The starting design is a 66-residue minibinder that rests two helices and the loop between them against its target, NADH dehydrogenase [ubiquinone] 1 alpha subcomplex assembly factor 3 from Cocleimonas (possibly just one domain of it).

Target: MKFAEDHNSARYKISAYDNNSVAINGEPYMRSLVLSPMELIADWAPQRYSDLTADHLEAFYRLNAEIIILGTGNTQIFPSADILRRLAEGKIGYEVMDTQAACRTFNILMAEGRNVVAGFFLD

Starting design: NEMAELVLELVDLVSAKMAQQILFHLLKDEISEEEREKLKKEMEGKSPEEIREIIRKYVRKKFFGQ

Folding the sequences together gives this model.
């Protein structure tokens, strides 16, 4: 009989967060980033949420997201129509929330074994 | 109506709460305040899938004659 191994092989875990930073595996990051269980993009081009364009969303699809989380900073900021149109074209489920909620949600979905891909803005 | 088509494309990709936000944001100039309040009351206490169906039916009827 083979007992089931823990299937969570995630490389990255959010260990702490506040209004100015997200700590990933204990290391703090103070600018926008994209995170999946297996990959960290620490130099994501849009530094502020207001800089986000539809082309920037390509990172989520390249990482084969099962669900997309967009953390918009200290408050939820509703996406522009151009962003929403790109998300509709991608046909992957998504949620938009403030960044602290996004960090909590990322860890929950990652722990459930989902390939969650999150973009975090820190403002 | 391109925005109405976008609402229908997105309603199944998000939570029911987000679907409501998308509906009222993208179609704010097409939905009167009276209609908005009527829709909000209809959605109160409904399950997520019931809310999605309310949104689909409203949009299809008002903007696509269905």

From the binder's first helix, Leu6, Leu10 and Leu13 lie along a target helix carrying Leu84, Arg85 and Ala88, and the latter two leucines also reach Tyr94 on a target strand. In the binder's loop, Val14 touches Tyr94 and Ser15 hydrogen-bonds to Glu95. From its second helix, Met18, Gln21, Ile22 and His25 gather around the target's Phe78, while Leu26 meets Leu84.

All structures and outcomes here are model predictions, not experimental findings. Each candidate is made from, and compared with, the current lead, initially the starting design. Mutated positions always belong to the binder.

Q: Gln21 rests against the target's Phe78. Assume glutamine 21 is changed to arginine. Is binding predicted to drop?

A: Yes, it is predicted to drop. Arg21 keeps the Phe78 contact and adds a hydrogen bond to the target's Gln76, so the contacts do not explain the loss.

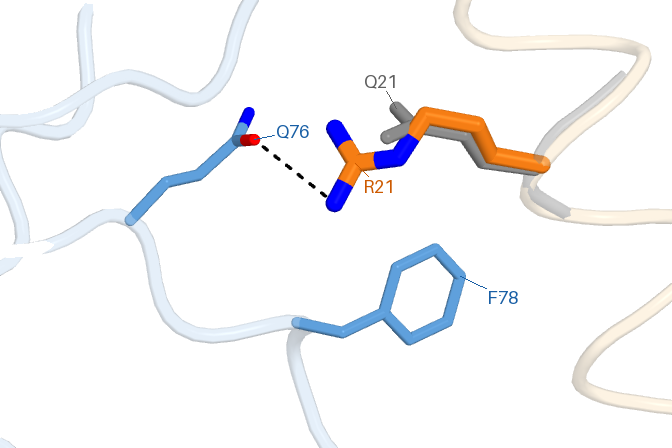
Glutamine 21 to arginine beside Gln76 and Phe78, with the old side chain gray, the new one orange and target residues blue. In every panel, a dashed line is a polar contact in that particular model; only those that persist from model to model count as bonds in the text.

Q: Leu10 touches the target's Leu84, Ala88 and Tyr94. Leu13 touches Ala88, Lys91 and Tyr94, sharing a backbone hydrogen bond with the last, and Ser15 bonds to Glu95. Is a candidate with leucine 10 to lysine, leucine 13 to isoleucine and serine 15 to arginine predicted to bind more strongly?

A: No, it is predicted to bind far more weakly, and no reliable bound arrangement emerges. Placing a lysine charge among largely nonpolar neighbours could be costly, but the three effects cannot be separated.

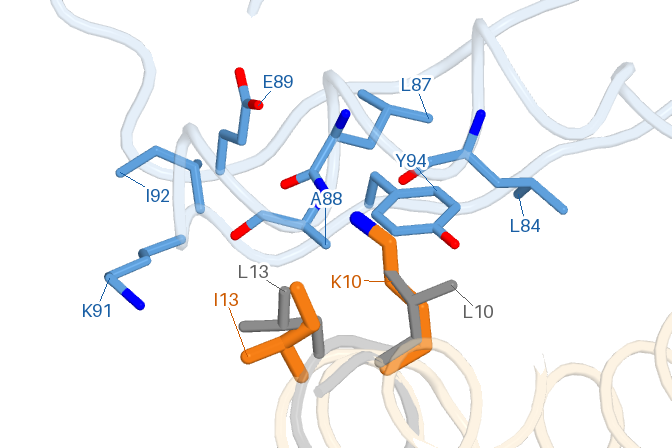
Leucine 10 to lysine and leucine 13 to isoleucine, laid onto the earlier design's pose near the target's Leu84, Ala88, Lys91 and Tyr94.

Q: Leu6 lies against the target's Leu84 and Arg85. Would you expect leucine 6 to glutamate to destabilise the complex?

A: Yes, the complex is predicted to be greatly destabilised, and the binder's placement becomes uncertain. Although glutamate might pair with Arg85, the site probably needs leucine's nonpolar bulk against Leu84 and the hydrocarbon stem of the arginine.

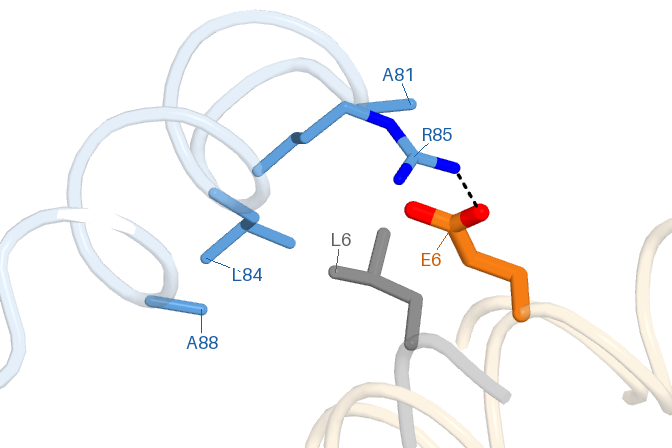
Leucine 6 to glutamate, with the target's Ala81, Leu84, Arg85 and Ala88.

Q: Does glutamine 21 to glutamate, at the contact with the target's Phe78, make the association less stable?

A: No, predicted stability is about the same. Glu21 only grazes Gln76 and Phe78, which suggests that close contact from this position contributes little. The current lead stays.

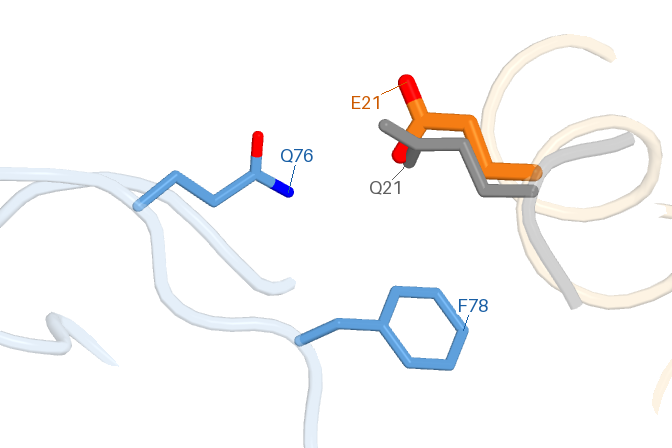
Glutamine 21 to glutamate, with the target's Gln76 and Phe78.

Q: Ser15, in the binder's loop, hydrogen-bonds to the target's Glu95, partly through its backbone. Does serine 15 to lysine hurt binding?

A: No, it is predicted to help, and this candidate becomes the current lead. Lys15 lies along Glu95 and forms a salt bridge with it. The long, positively charged side chain probably complements the acid better than serine's short hydroxyl does.

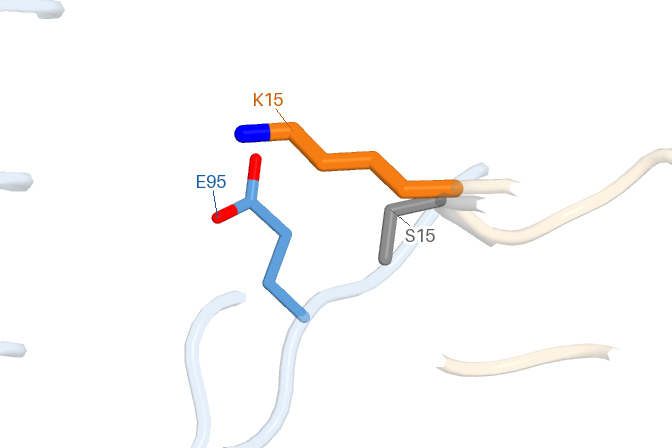
Serine 15 to lysine, with the target's Glu95.

Q: Leu6 still contacts the target's Leu84 and Arg85. Is the effect of leucine 6 to arginine on affinity positive, negative or null?

A: Strongly negative, by prediction, with no dependable docking. Repulsion from Arg85 may contribute, but since both charges fare badly here, losing leucine's nonpolar fit is the simpler inference.

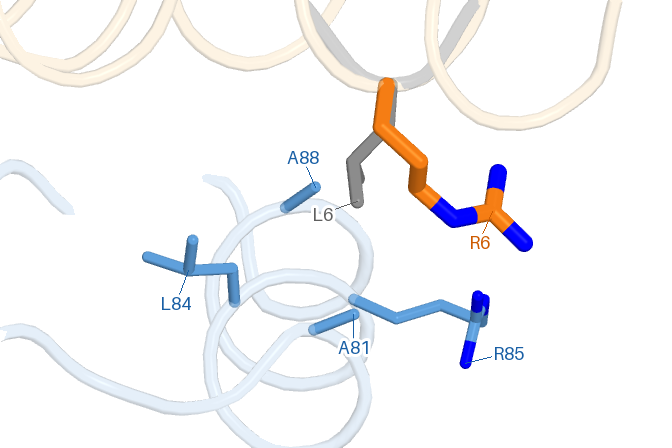
Leucine 6 to arginine, laid onto the earlier design's pose near the target's Ala81, Leu84, Arg85 and Ala88.

Q: Ser32 sits in a binder loop with no lasting target contact. Assume serine 32 is changed to threonine. Is binding predicted to drop?

A: No, it is predicted to stay about level. Thr32 also stays clear of the target, so its extra methyl group presumably has little to act on. The mutation is not kept.

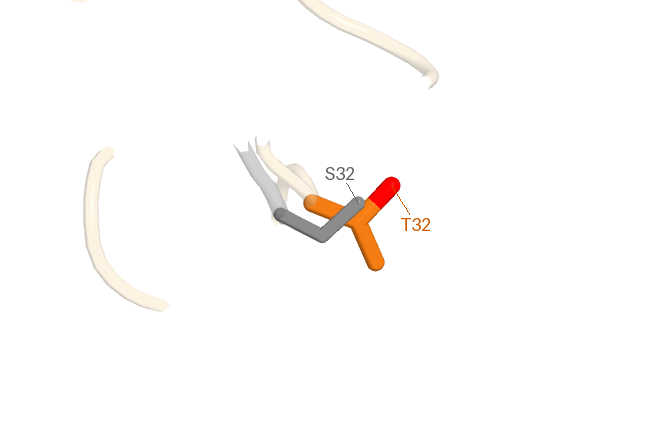
Serine 32 to threonine, with no target residue close enough to be drawn.

Q: Met18, on the second helix, touches the target's Phe78 and Val96. Is the methionine 18 to histidine candidate predicted to bind more strongly?

A: No, it is predicted to bind much more weakly, and its position on the target is unresolved. Flexible, nonpolar methionine can probably mould itself to these hydrophobic residues in a way that a rigid, polar ring cannot.

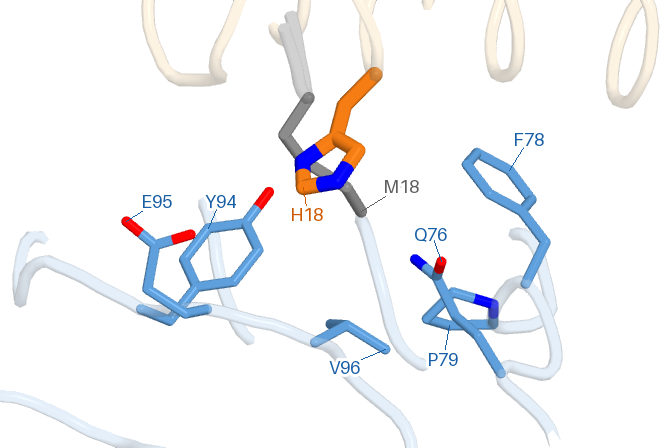
Methionine 18 to histidine, with target residues including Phe78, Pro79 and Val96.

Q: In the current lead, Glu2 forms a salt bridge with the target's Arg85, Gln21 touches Phe78, and Leu26 touches Ala81 and Leu84. Would you expect glutamate 2 to methionine, glutamine 21 to methionine and leucine 26 to alanine, together, to destabilise the complex?

A: Yes, severe destabilisation is predicted, with no trustworthy binding geometry. The candidate gives up a charge pair and shrinks a hydrophobic contact. Either could matter, as could the change at position 21.

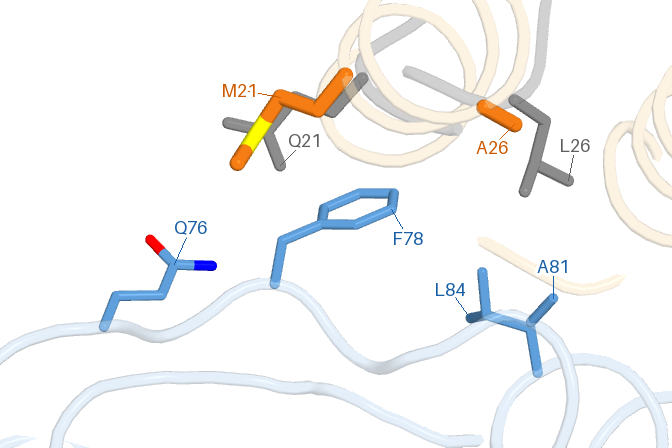
Glutamine 21 to methionine and leucine 26 to alanine, with the target's Gln76, Phe78, Ala81 and Leu84.

Q: Glu2 pairs with the target's Arg85, while Leu10 and Leu13 share Ala88 and Tyr94 and reach Leu84 and Lys91 respectively. Does combining glutamate 2 to arginine, leucine 10 to histidine and leucine 13 to phenylalanine make the association less stable?

A: Yes, it is predicted to become less stable. His10 sits among Leu84, Leu87, Ala88 and Tyr94, hydrogen-bonding to Tyr94 and the Leu84 backbone. However, Arg2 puts a positive charge near Arg85, and Phe13 loses the side-chain contacts with Ala88 and Tyr94, keeping only Lys91 and the backbone bond. Repulsion and poorer packing may outweigh the new bonds, though no mutation is isolated.

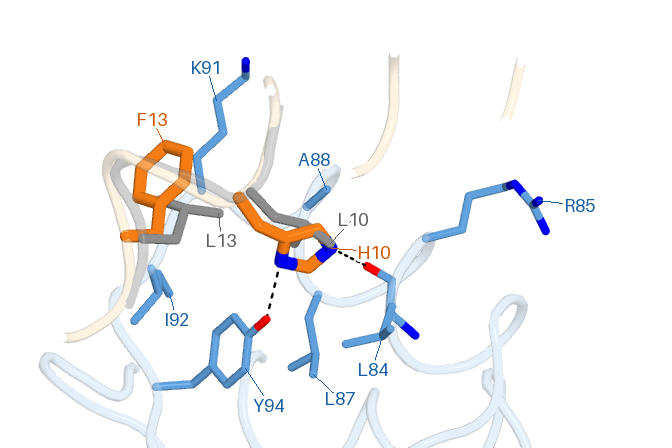
Leucine 10 to histidine and leucine 13 to phenylalanine, with target residues including Leu84, Ala88, Lys91 and Tyr94.

Q: Gln21 borders the target's aromatic Phe78. Does glutamine 21 to leucine hurt binding?

A: Yes, it is predicted to hurt. Leu21 touches Phe78, but the binder's Met18 no longer does. Leucine may be competing with a more useful neighbour for the same ring.

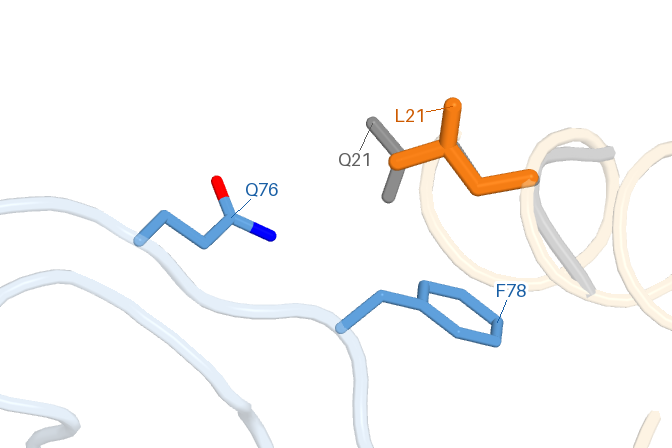
Glutamine 21 to leucine, with the target's Gln76 and Phe78.

Q: Is the effect on affinity of leucine 6 to valine, at the contact with the target's Leu84 and Arg85, positive, negative or null?

A: The predicted effect is sharply negative, and no convincing complex forms in the model. Being nonpolar is apparently not enough. Valine is shorter and less suited to a helix, so it may fail to fill leucine's space.

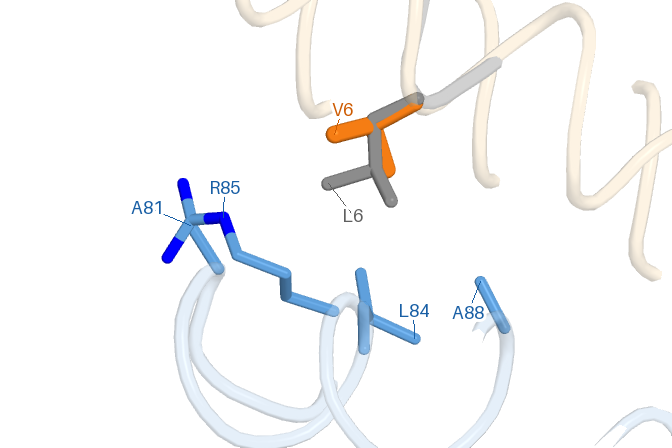
Leucine 6 to valine, laid onto the earlier design's pose near the target's Ala81, Leu84, Arg85 and Ala88.

Q: Leu10 touches the target's Leu84, Ala88 and Tyr94, Leu13 touches Ala88, Lys91 and Tyr94, and Ile51, on the fourth helix, has no regular target contact. Assume leucine 10 to asparagine, leucine 13 to isoleucine and isoleucine 51 to leucine are introduced. Is binding predicted to drop?

A: No, it is predicted to rise, and all three mutations join Lys15 in the current lead. Asn10 hydrogen-bonds to Tyr94 and the Leu84 backbone. Ile13 keeps leucine's neighbours but loses the backbone bond to Tyr94, and Leu51 stays off the target. Elsewhere, the binder's Leu6 gains contact with Ala81 and Gln21 eases away from Phe78.

A compact amide with both partners in reach is a plausible source of the gain, but it is not tested alone. His10 makes the same bonds in a candidate predicted to be weaker, so they guarantee nothing.

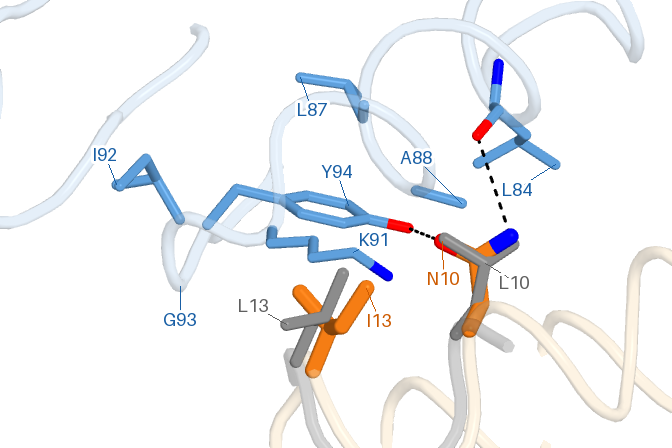
Leucine 10 to asparagine and leucine 13 to isoleucine, with target residues including Leu84, Ala88, Lys91 and Tyr94.

Q: Met3 now touches the target's Ala81, Leu6 touches Ala81, Leu84 and Arg85, and Gln21 just brushes Gln76 and Phe78. Is a candidate with methionine 3 to glutamine, leucine 6 to tyrosine and glutamine 21 to tyrosine predicted to bind more strongly?

A: No, it is predicted to bind far more weakly and cannot be placed with any certainty. Given the earlier results, position 6 is a suspect, but this candidate cannot settle that.

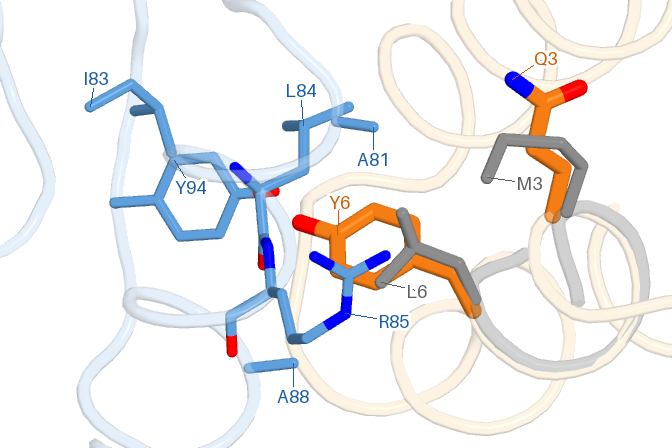
Methionine 3 to glutamine and leucine 6 to tyrosine, laid onto the earlier design's pose near target residues including Ala81, Leu84 and Arg85.

Q: Glu2 now only skims the target's Arg85, Met18 touches Phe78 and Val96, and His25 touches Phe78. Would you expect glutamate 2 to glutamine, methionine 18 to tryptophan and histidine 25 to methionine to destabilise the complex?

A: Yes, it is likely destabilised by a wide margin. Gln2 has no lasting target contact, yet Trp18 keeps Phe78 and Val96 and adds Gln76, and Met25 still meets Phe78. These contacts do not account for so large a loss. A rigid ring at position 18 may again fit poorly, but the other mutations could share the blame.

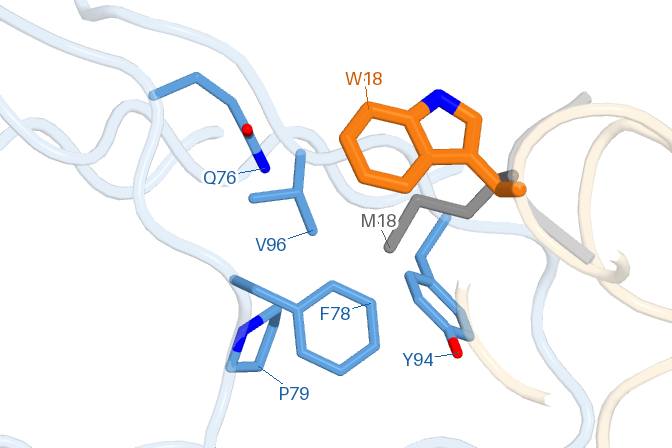
Methionine 18 to tryptophan, with target residues including Gln76, Phe78 and Val96.

Q: Leu6 sits against the target's Ala81, Leu84 and Arg85. Does leucine 6 to tyrosine, on its own, make the association less stable?

A: Yes, it is predicted to be much less stable, with no well-defined bound position. Tyrosine is probably too bulky, and this mutation could suffice to explain the earlier triple that contains it. Charged, smaller and larger replacements all fare badly, pointing to a close fit around leucine.

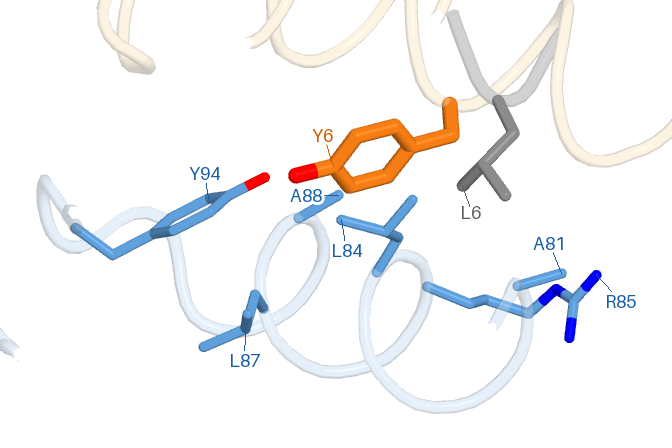
Leucine 6 to tyrosine, laid onto the earlier design's pose near target residues including Ala81, Leu84 and Arg85.

Q: Ile13 touches the target's Ala88, Lys91 and Tyr94. Does isoleucine 13 to leucine hurt binding?

A: No, it is predicted to help greatly, and this candidate becomes the current lead. Leu13 keeps those contacts and restores the backbone hydrogen bond with Tyr94, while the binder's Met18 gains contact with Pro79. Isoleucine branches right beside the backbone, which may hinder the approach to the target strand. The earlier gain therefore probably comes despite Ile13.

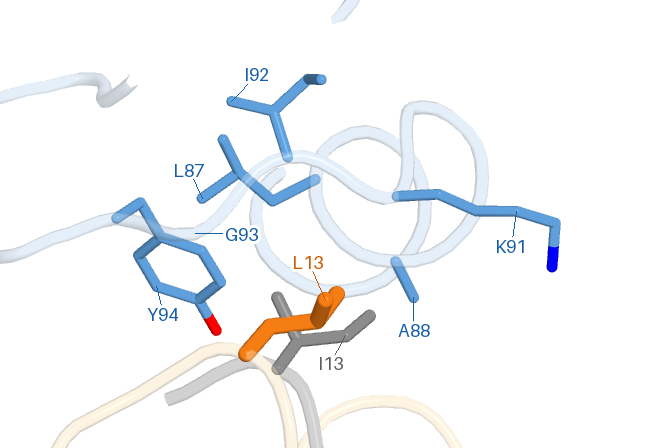
Isoleucine 13 to leucine, with target residues including Ala88, Lys91 and Tyr94.

That candidate is the best overall, predicted to bind far better than the starting design and with a confidently modelled interface. It carries leucine 10 to asparagine, serine 15 to lysine and isoleucine 51 to leucine.

Final design: NEMAELVLENVDLVKAKMAQQILFHLLKDEISEEEREKLKKEMEGKSPEELREIIRKYVRKKFFGQ

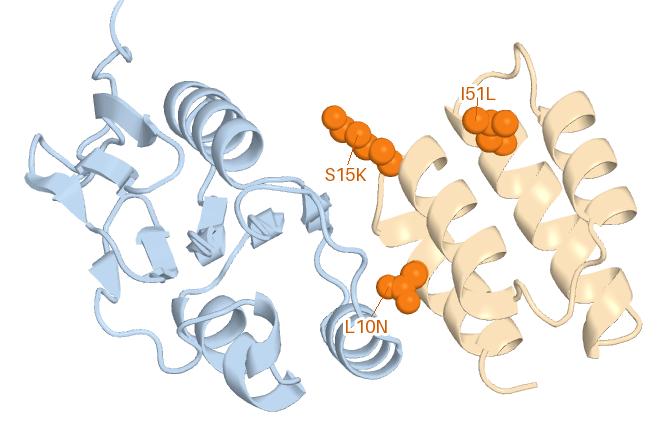
The final complex, with the target pale blue, the binder pale orange and the side chains that differ from the start as orange spheres.

Against this target, the predictions favor closely fitted nonpolar side chains with a few well-placed polar ones. They favor leucine at binder position 6, against the target's Ala81, Leu84 and Arg85, and leucine at 13, where the backbone can bond to Tyr94. Flexible methionine is favored at 18, over Phe78, Pro79 and Val96, and lysine at 15, opposite Glu95. Asparagine at 10, linking Tyr94 and the Leu84 backbone, also appears suitable, though it is never separated from Leu51. The binder's Met3, Val14, Ile22, His25 and Leu26 complete the contact surface, but none is tested alone.

The predictions argue against charged, smaller or aromatic residues at 6, isoleucine at 13, histidine at 18, and arginine or leucine at 21, where glutamine or glutamate serves better. More tentatively, they disfavor tryptophan at 18 and a positive charge at 2, near the target's Arg85.